The target is an Actinomycetes protein containing an Activator of Hsp90 ATPase homologue 1/2-like C-terminal domain: MNRLLGSVRTVEGKAVVRMEDVYGTDIDDLWSALIDPDRLARWVARVDGDLRLGGMFEASFTSGWEGPGRVDVCEPPHRLLVTMSPGQDDSTVIEVELTPVGDETRMVLEERGLPIEHGPGHGAGWQAHVEDLAAYLAGRPTADWHTRWTELSPAYKEDGAR

The starting design is an 82-residue minibinder: DEIAEELIVAKAEDGDLHIDAYQYINKKGKVTRYEVTLTTPKGETVAEFPANITLKEFVELIKKELKEIEKQGIKLRIRMPR

The two are predicted to dock like this:
Amino acid sequence: MNRLLGSVRTVEGKAVVRMEDVYGTDIDDLWSALIDPDRLARWVARVDGDLRLGGMFEASFTSGWEGPGRVDVCEPPHRLLVTMSPGQDDSTVIEVELTPVGDETRMVLEERGLPIEHGPGHGAGWQAHVEDLAAYLAGRPTADWHTRWTELSPAYKEDGAR
Amino acid sequence: DEIAEELIVAKAEDGDLHIDAYQYINKKGKVTRYEVTLTTPKGETVAEFPANITLKEFVELIKKELKEIEKQGIKLRIRMPR
């Protein structure tokens, strides 16, 4: 049985996916992994464009998803908020908050604005990504995202029915 | 006993074309087959594929087919997990 790092909930008729974990590195290093394109490509997505506040970028996720994003909040080293597919009816918000925990760092990631039926799939997807983040930070190989997503999906579909 | 997992939904902006791609997963988390449904005003066509390719390969195949549709001038709204 796979241990879940996240949960899915409903807010105002939309799904919210939340991931929370503690990573074995300091806040400045983890922040760099969130905003440096060369590092992002190691665990979640290739990005092209501008990742500064107000910037527009194109992302190609390890899942195969491709699309635009916009940086709406960038408060180093604590908070990043991006809008995916800005101006489209399937737009969502991804918010990441970092806090120190001793020599380590807690990361809370939420994707909000999802159709309810898509919550569980995005839950499994974000867990697969953040497991790759943990592996990357530890100097270990990342997994095959699609294999891991498939393994996690049943548990998130059951959890999401709550 | 299988779980249907929606992979890709593509809808034409004009509303007349809808493509859904699914995988089916057993309780151990293994893919047993893939399914693509094409919906037009004339009806629904379903194609099933054995799990003899990986999910990553299937996703790339579907994305390639969606690009071919867009080359014909049809603008698609595509949803899939990030």
């Amino acid at each position: 049985m796979n241990r879940l790092l996240g949960s899915v909930r409903t807010v105002e008729g939309k799904a919210v996916v939340r991931m929370e974990d503690v990573y074995g590195t300091d806040i400045d290093d983890l922040w760099s992994a969130l905003i440096d394109p060369d590092r992002l490509a190691r665990w979640v997505a290739r990005v092209d464009g501008d990742l500064r506040l107000g910037g527009m970028f194109e992302a190609s996720f390890t899942s195969g998803w491709e699309g635009p994003g916009r940086v709406d909040v960038c408060e180093p080293p604590h908070r990043l908020l991006v809008t995916m597919s800005p101006g489209q009816d399937d737009s969502t918000v991804i918010e990441v908050e970092l806090t120190p925990v001793g020599d380590e760092t807690r990361m809370v990631l939420e994707e909000r604005g999802l159709p309810i039926e898509h919550g569980p799939g995005h839950g499994a997807g974000w867990q697969a990504h953040v497991e790759d983040l943990a592996a990357y930070l530890a100097g270990r190989p990342t997994a095959d995202w699609h294999t891991r997503w498939t393994e996690l999906s049943p548990a998130y579909k059951e959890d999401g029915a709550r | 006993d299988e779980i249907a997992e929606e992979l890709i939904v593509a809808k034409a902006e004009d509303g007349d074309l809808h493509i859904d791609a699914y995988q089916y997963i057993n309780k151990k988390g293994k893919v047993t087959r893939y399914e693509v449904t094409l919906t037009t005003p004339k009806g629904e066509t379903v194609a099933e594929f054995p799990a003899n390719i990986t999910l990553k390969e299937f996703v790339e195949l579907i994305k390639k087919e969606l690009k071919e549709i867009e080359k014909q001038g049809i603008k698609l709204r595509i949803r899939m997990p990030r």

The target's site combines strand and loop residues, including F61, S63, W65, E66 and E111, with helices bearing H118, H122, H146, W149 and K157. All structures and outcomes here are computed, not measured, with each effect drawn from comparing predicted interfaces. Each design modifies the best one so far, called the reference.

## Design 1: E6W+K63G

Binder E6 hydrogen-bonds to target H118, while binder K63 bonds to the target's G64 backbone and forms a salt bridge with E66. Predicted binding deteriorates versus the reference. W6 lies against target H118 and H122, but G63 makes no lasting contact, a loss that may outweigh anything tryptophan adds.

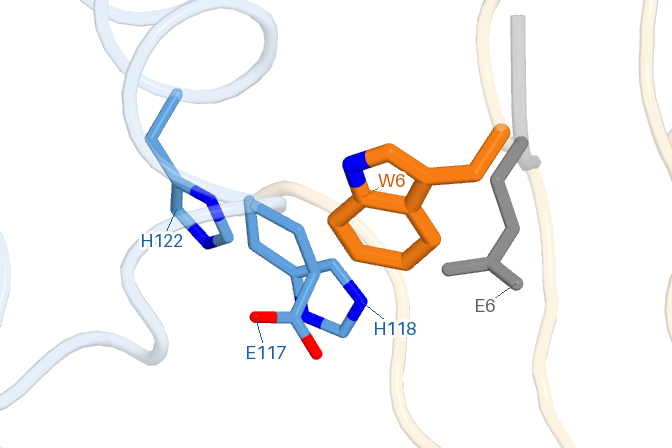
E6W, with the old side chain gray, the new one orange, and target E117, H118 and H122 blue. Each close-up shows one of several predicted models, with close polar atoms joined by dashes; some don't hold up in repeat predictions, and the text doesn't count them.

## Design 2: K56E+K63E

These binder helix lysines meet target H146 and G64/E66, respectively. With both charges reversed, modelled binding suffers badly. The binder cannot be placed reliably, so repulsion between E63 and target E66 is only a plausible cause.

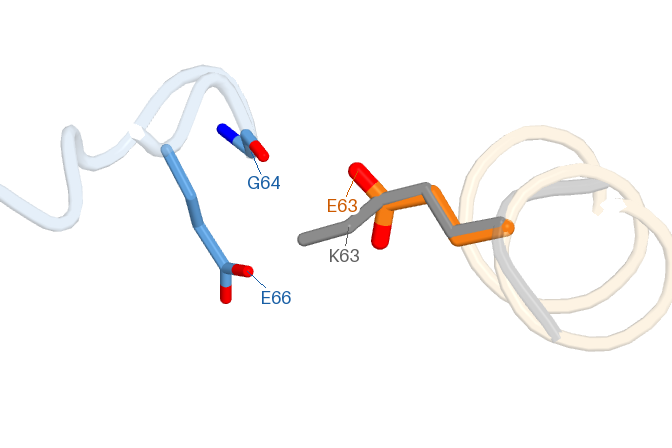
K63E laid onto the reference's pose, beside target G64 and E66.

## Design 3: K63T+R82E

Binder K63 pairs with target E66. The terminal R82 nestles against target F61, W65 and M84, hydrogen-bonds to T92 and pairs with E111, while its backbone bonds to S63 and H129. This variant is predicted to bind far less tightly. No dependable arrangement emerges, perhaps because both salt bridges are forfeited.

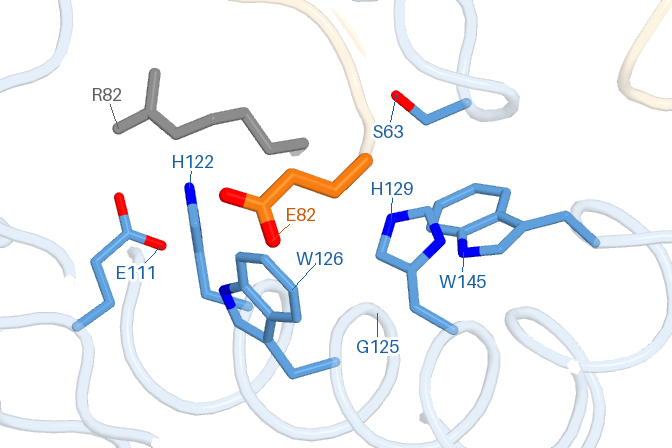
R82E overlaid on the reference's pose, near target S63, E111 and H129.

## Design 4: I25N+L55H

Binder strand residue I25 touches target T150, and helix residue L55 touches target H146 and W149. Computed binding deteriorates. N25 still meets T150, and H55 hydrogen-bonds to H146 but leaves W149; binder K56 also loses H146. Polar groups seem a poor trade for nonpolar contact here.

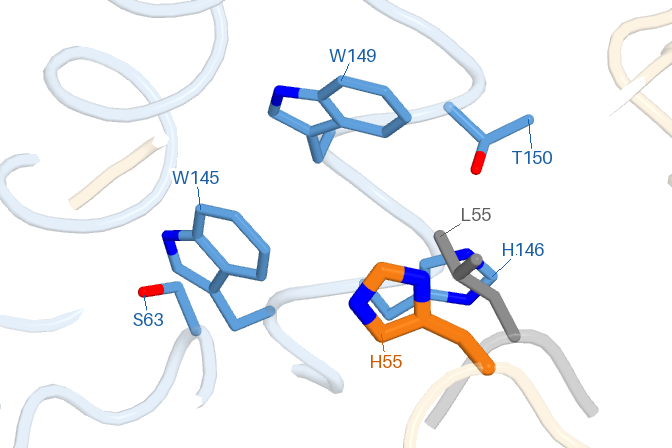
L55H beside target H146, W149 and T150.

## Design 5: I3Q+R82D

I3, on the binder's first strand, rests against target P154 and K157, while R82 pairs with target E111. Predicted binding suffers greatly. The binder's position becomes uncertain, though aspartate would plausibly repel E111.

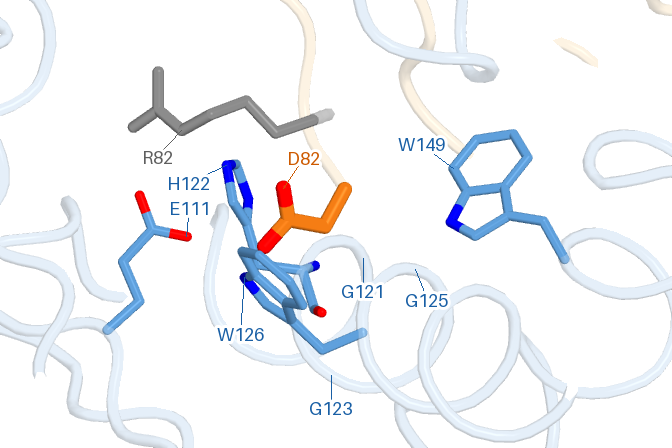
R82D laid onto the reference's pose, near target E111, H122 and W126.

## Design 6: V31H+R82S

Binder loop residue V31 only grazes target T150, whereas R82 lies against target F61, W65 and M84. The variant is expected to bind much less tightly. There is no trustworthy placement to inspect; serine may offer those nonpolar residues too little surface, but V31H could contribute.

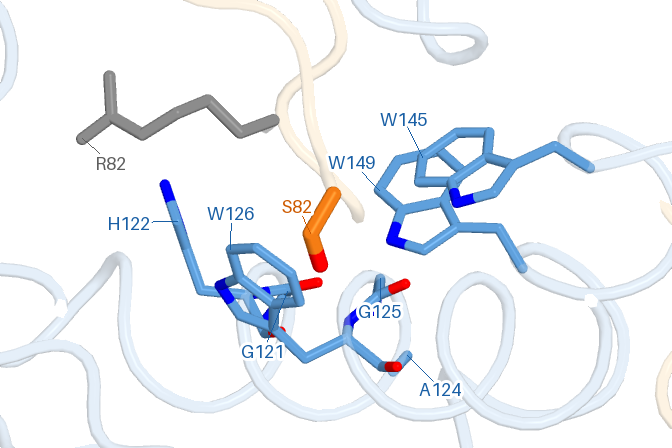
R82S overlaid on the reference's pose, near target H122, W126 and W145.

## Design 7: R79V+R82T

R79, on the binder's last strand, leans on target H118, and R82 reaches target T92 and E111. Predicted binding holds steady, so the reference stays. V79 retains H118. T82 keeps F61, W65 and both backbone bonds, and hydrogen-bonds to target E111 and W126. Threonine's hydroxyl and methyl groups may together stand in for arginine.

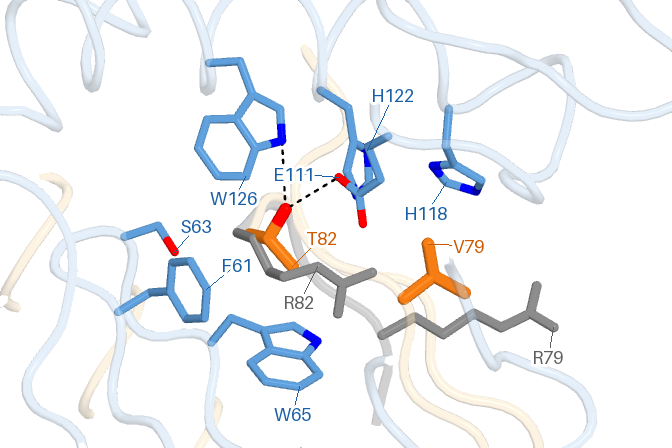
R79V+R82T with target F61, W65, E111, H118 and W126.

## Design 8: Q72K+R79F

Binder helix residue Q72 has no persistent partner, and R79 touches target H118. With these changes, modelled binding improves, and both carry forward. K72 stays off the interface, while F79 spans target D90, P115 and H118. Binder V9, M80 and P81 gain contacts too. The ring's broad surface is the likelier cause, although it is not tested alone.

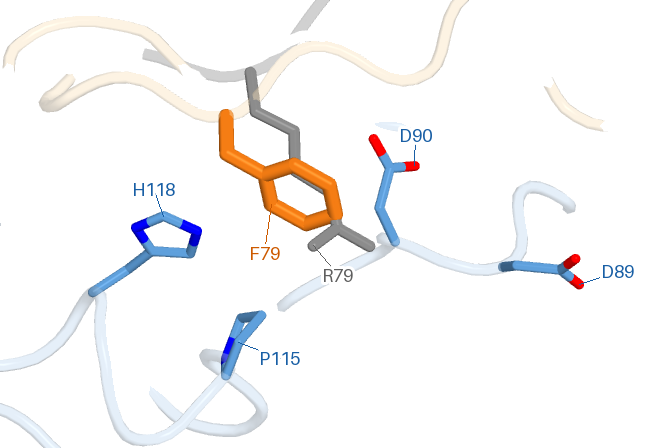
R79F among target D89, D90, P115 and H118.

## Design 9: E5L+L55F

Binder strand residue E5 hydrogen-bonds to target S153 and pairs with K157; L55 touches target H146 and W149. The variant is predicted to bind about as tightly as the reference and is not kept. L5 meets W149 and S153, and F55 keeps leucine's partners. New nonpolar contact may simply offset the lost polar bonds.

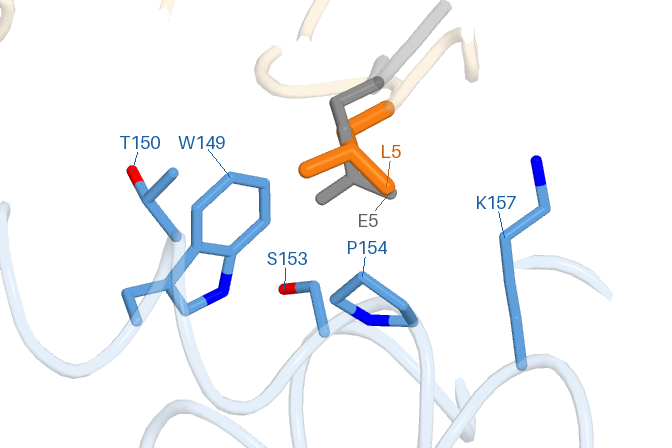
E5L beside target W149, S153 and K157.

## Design 10: E60S+M80Y

Binder helix residue E60 brushes target G64. Strand residue M80 sits against target G64 and W65, its backbone bonding to H122. Computed binding deteriorates sharply. S60 has no stable contact, Y80 keeps only W65, and binder K63 and F79 lose some packing. A rigid ring may fit poorly where methionine can bend.

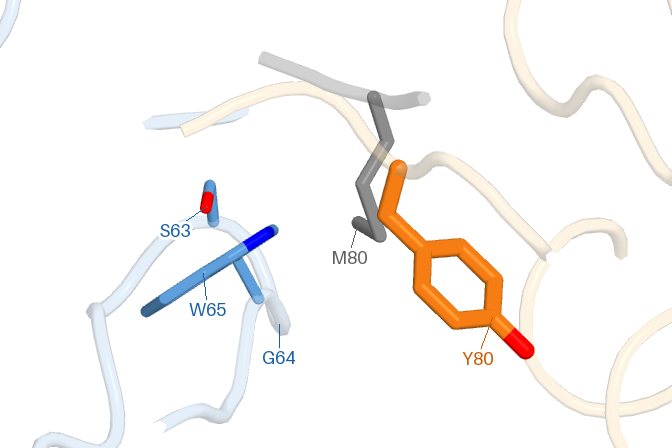
M80Y beside target S63, G64 and W65.

## Design 11: E5F+P81I

Binder E5 bonds to target S153 and K157. Loop residue P81 touches target G121, W145 and W149, with a backbone bond to S63. Here predicted binding improves, giving a new reference. F5 covers target W149, S153, P154 and K157, while I81 keeps S63 and both tryptophans. Phenylalanine reaches more of this helix than leucine does, which may repay the lost salt bridge, though I81 could share the credit.

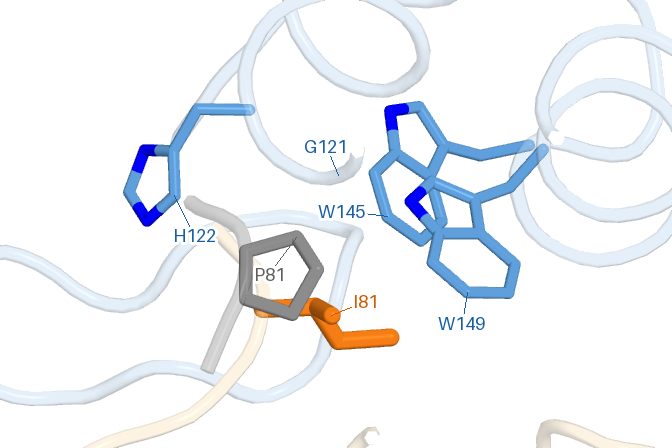
P81I with target G121, H122, W145 and W149.

## Design 12: I3N+E6P

On the binder's first strand, I3 touches target K157, and E6 now only skims target H118. The variant is predicted to bind more tightly and becomes the reference. N3 keeps K157, P6 lightly brushes target E117, H118 and W149, and binder F79 gains target L114 and P115. The changed residues' own contacts do not explain the gain; proline may favorably restrict the backbone.

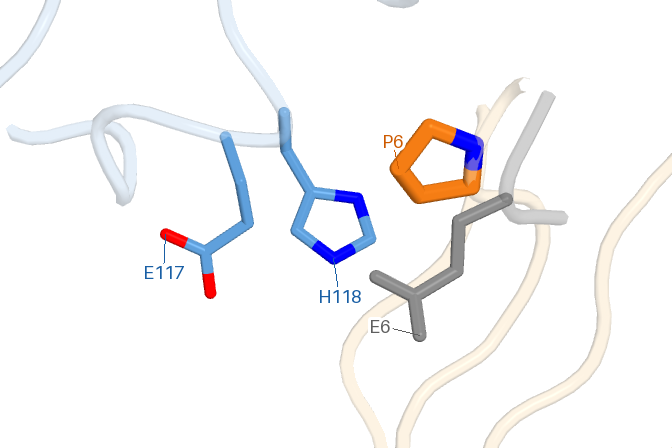
E6P beside target E117 and H118.

## Design 13: P6L+R82P

Binder P6 makes only glancing contacts, while R82 bonds to target T92 and E111. Modelled binding deteriorates versus the reference. L6 settles against target E117 and H118. P82 keeps the backbone bonds but loses W65, M84, T92 and the salt bridge. Unlike threonine, proline has no side-chain donor for E111, which may account for the decline.

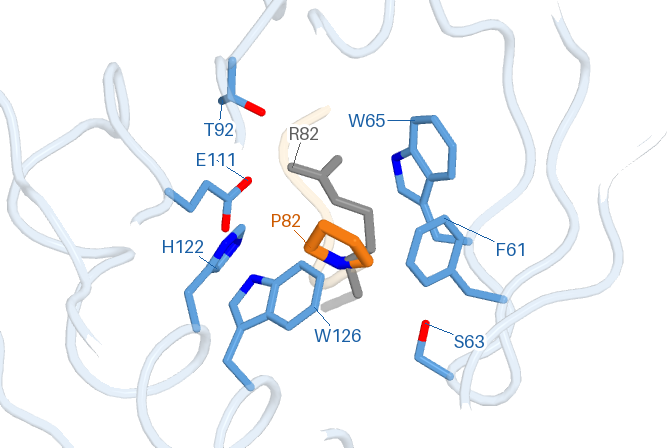
R82P among target F61, W65, T92 and E111.

## Design 14: F5V+I81P

Binder F5 stretches from target W149 to K157, and I81 touches target W145 and W149. Predicted binding suffers heavily. The restored P81 keeps isoleucine's partners, but V5 reaches only W149, and binder N3 and F79 lose contacts. This suggests valine is too short, although neither change is isolated.

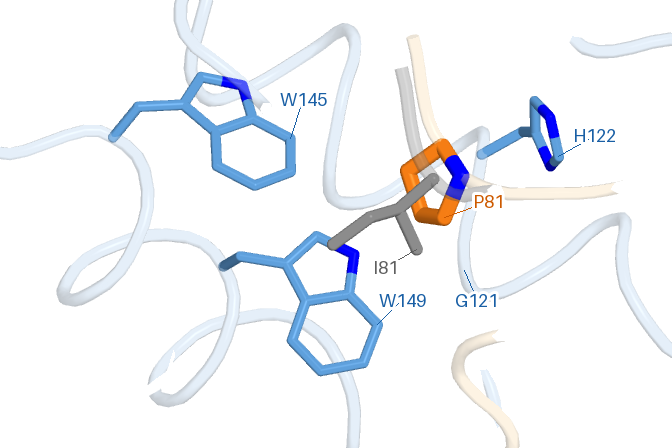
I81P with target G121, H122, W145 and W149.

## Design 15: P6L+F79S

Binder P6 sits at the interface's fringe, while F79 contacts target D90, L114, P115, H118 and H122. The variant is expected to bind about as tightly, and the reference stands. L6 lies against target E117 and H118, and S79 hydrogen-bonds to H118. These interactions may compensate for the missing ring.

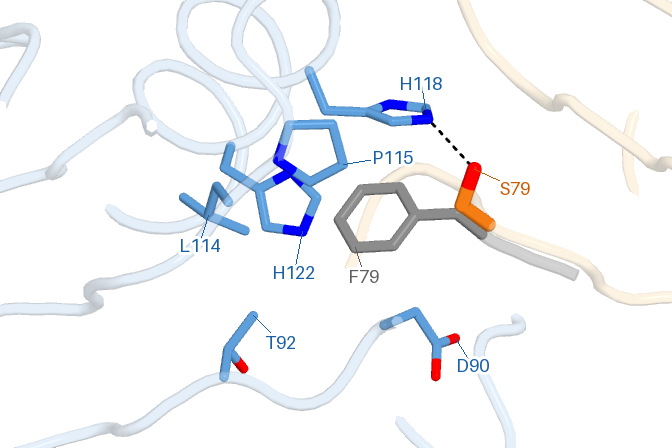
F79S among target D90, L114, P115, H118 and H122.

## What this target wants

The best design carries I3N+E5F+E6P+Q72K+R79F+P81I and is predicted to bind far more tightly than the start: DENAFPLIVAKAEDGDLHIDAYQYINKKGKVTRYEVTLTTPKGETVAEFPANITLKEFVELIKKELKEIEKKGIKLRIFMIR

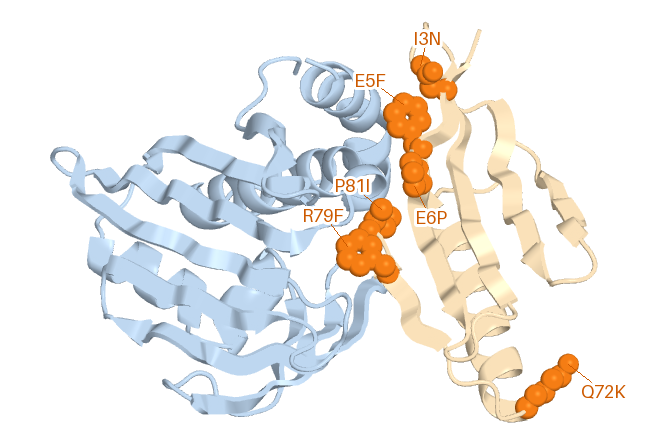
The final complex, with the target pale blue, the binder pale orange and changed side chains as orange spheres.

The predictions favor a binder anchored by its C-terminal end, with flexible M80 against target G64 and W65, nonpolar I81 against W145 and W149, and backbone bonds to S63 and H129. Binder position 82 appears to need a side chain that both contacts the target's aromatics and bonds to E111, as arginine does and threonine can. Along the target helix bearing W149, they favor a large nonpolar residue at binder position 5 and nonpolar ones at 25 and 55. Binder K63 complements target E66. F79 and P6 each accompany predicted gains, yet can be replaced together at little apparent cost.

The predictions disfavor acids, serine or proline at binder position 82, removal of K63, tyrosine at 80, valine at 5, and polar residues at 25 and 55. Because every change is tested with a partner, each of these preferences remains an inference.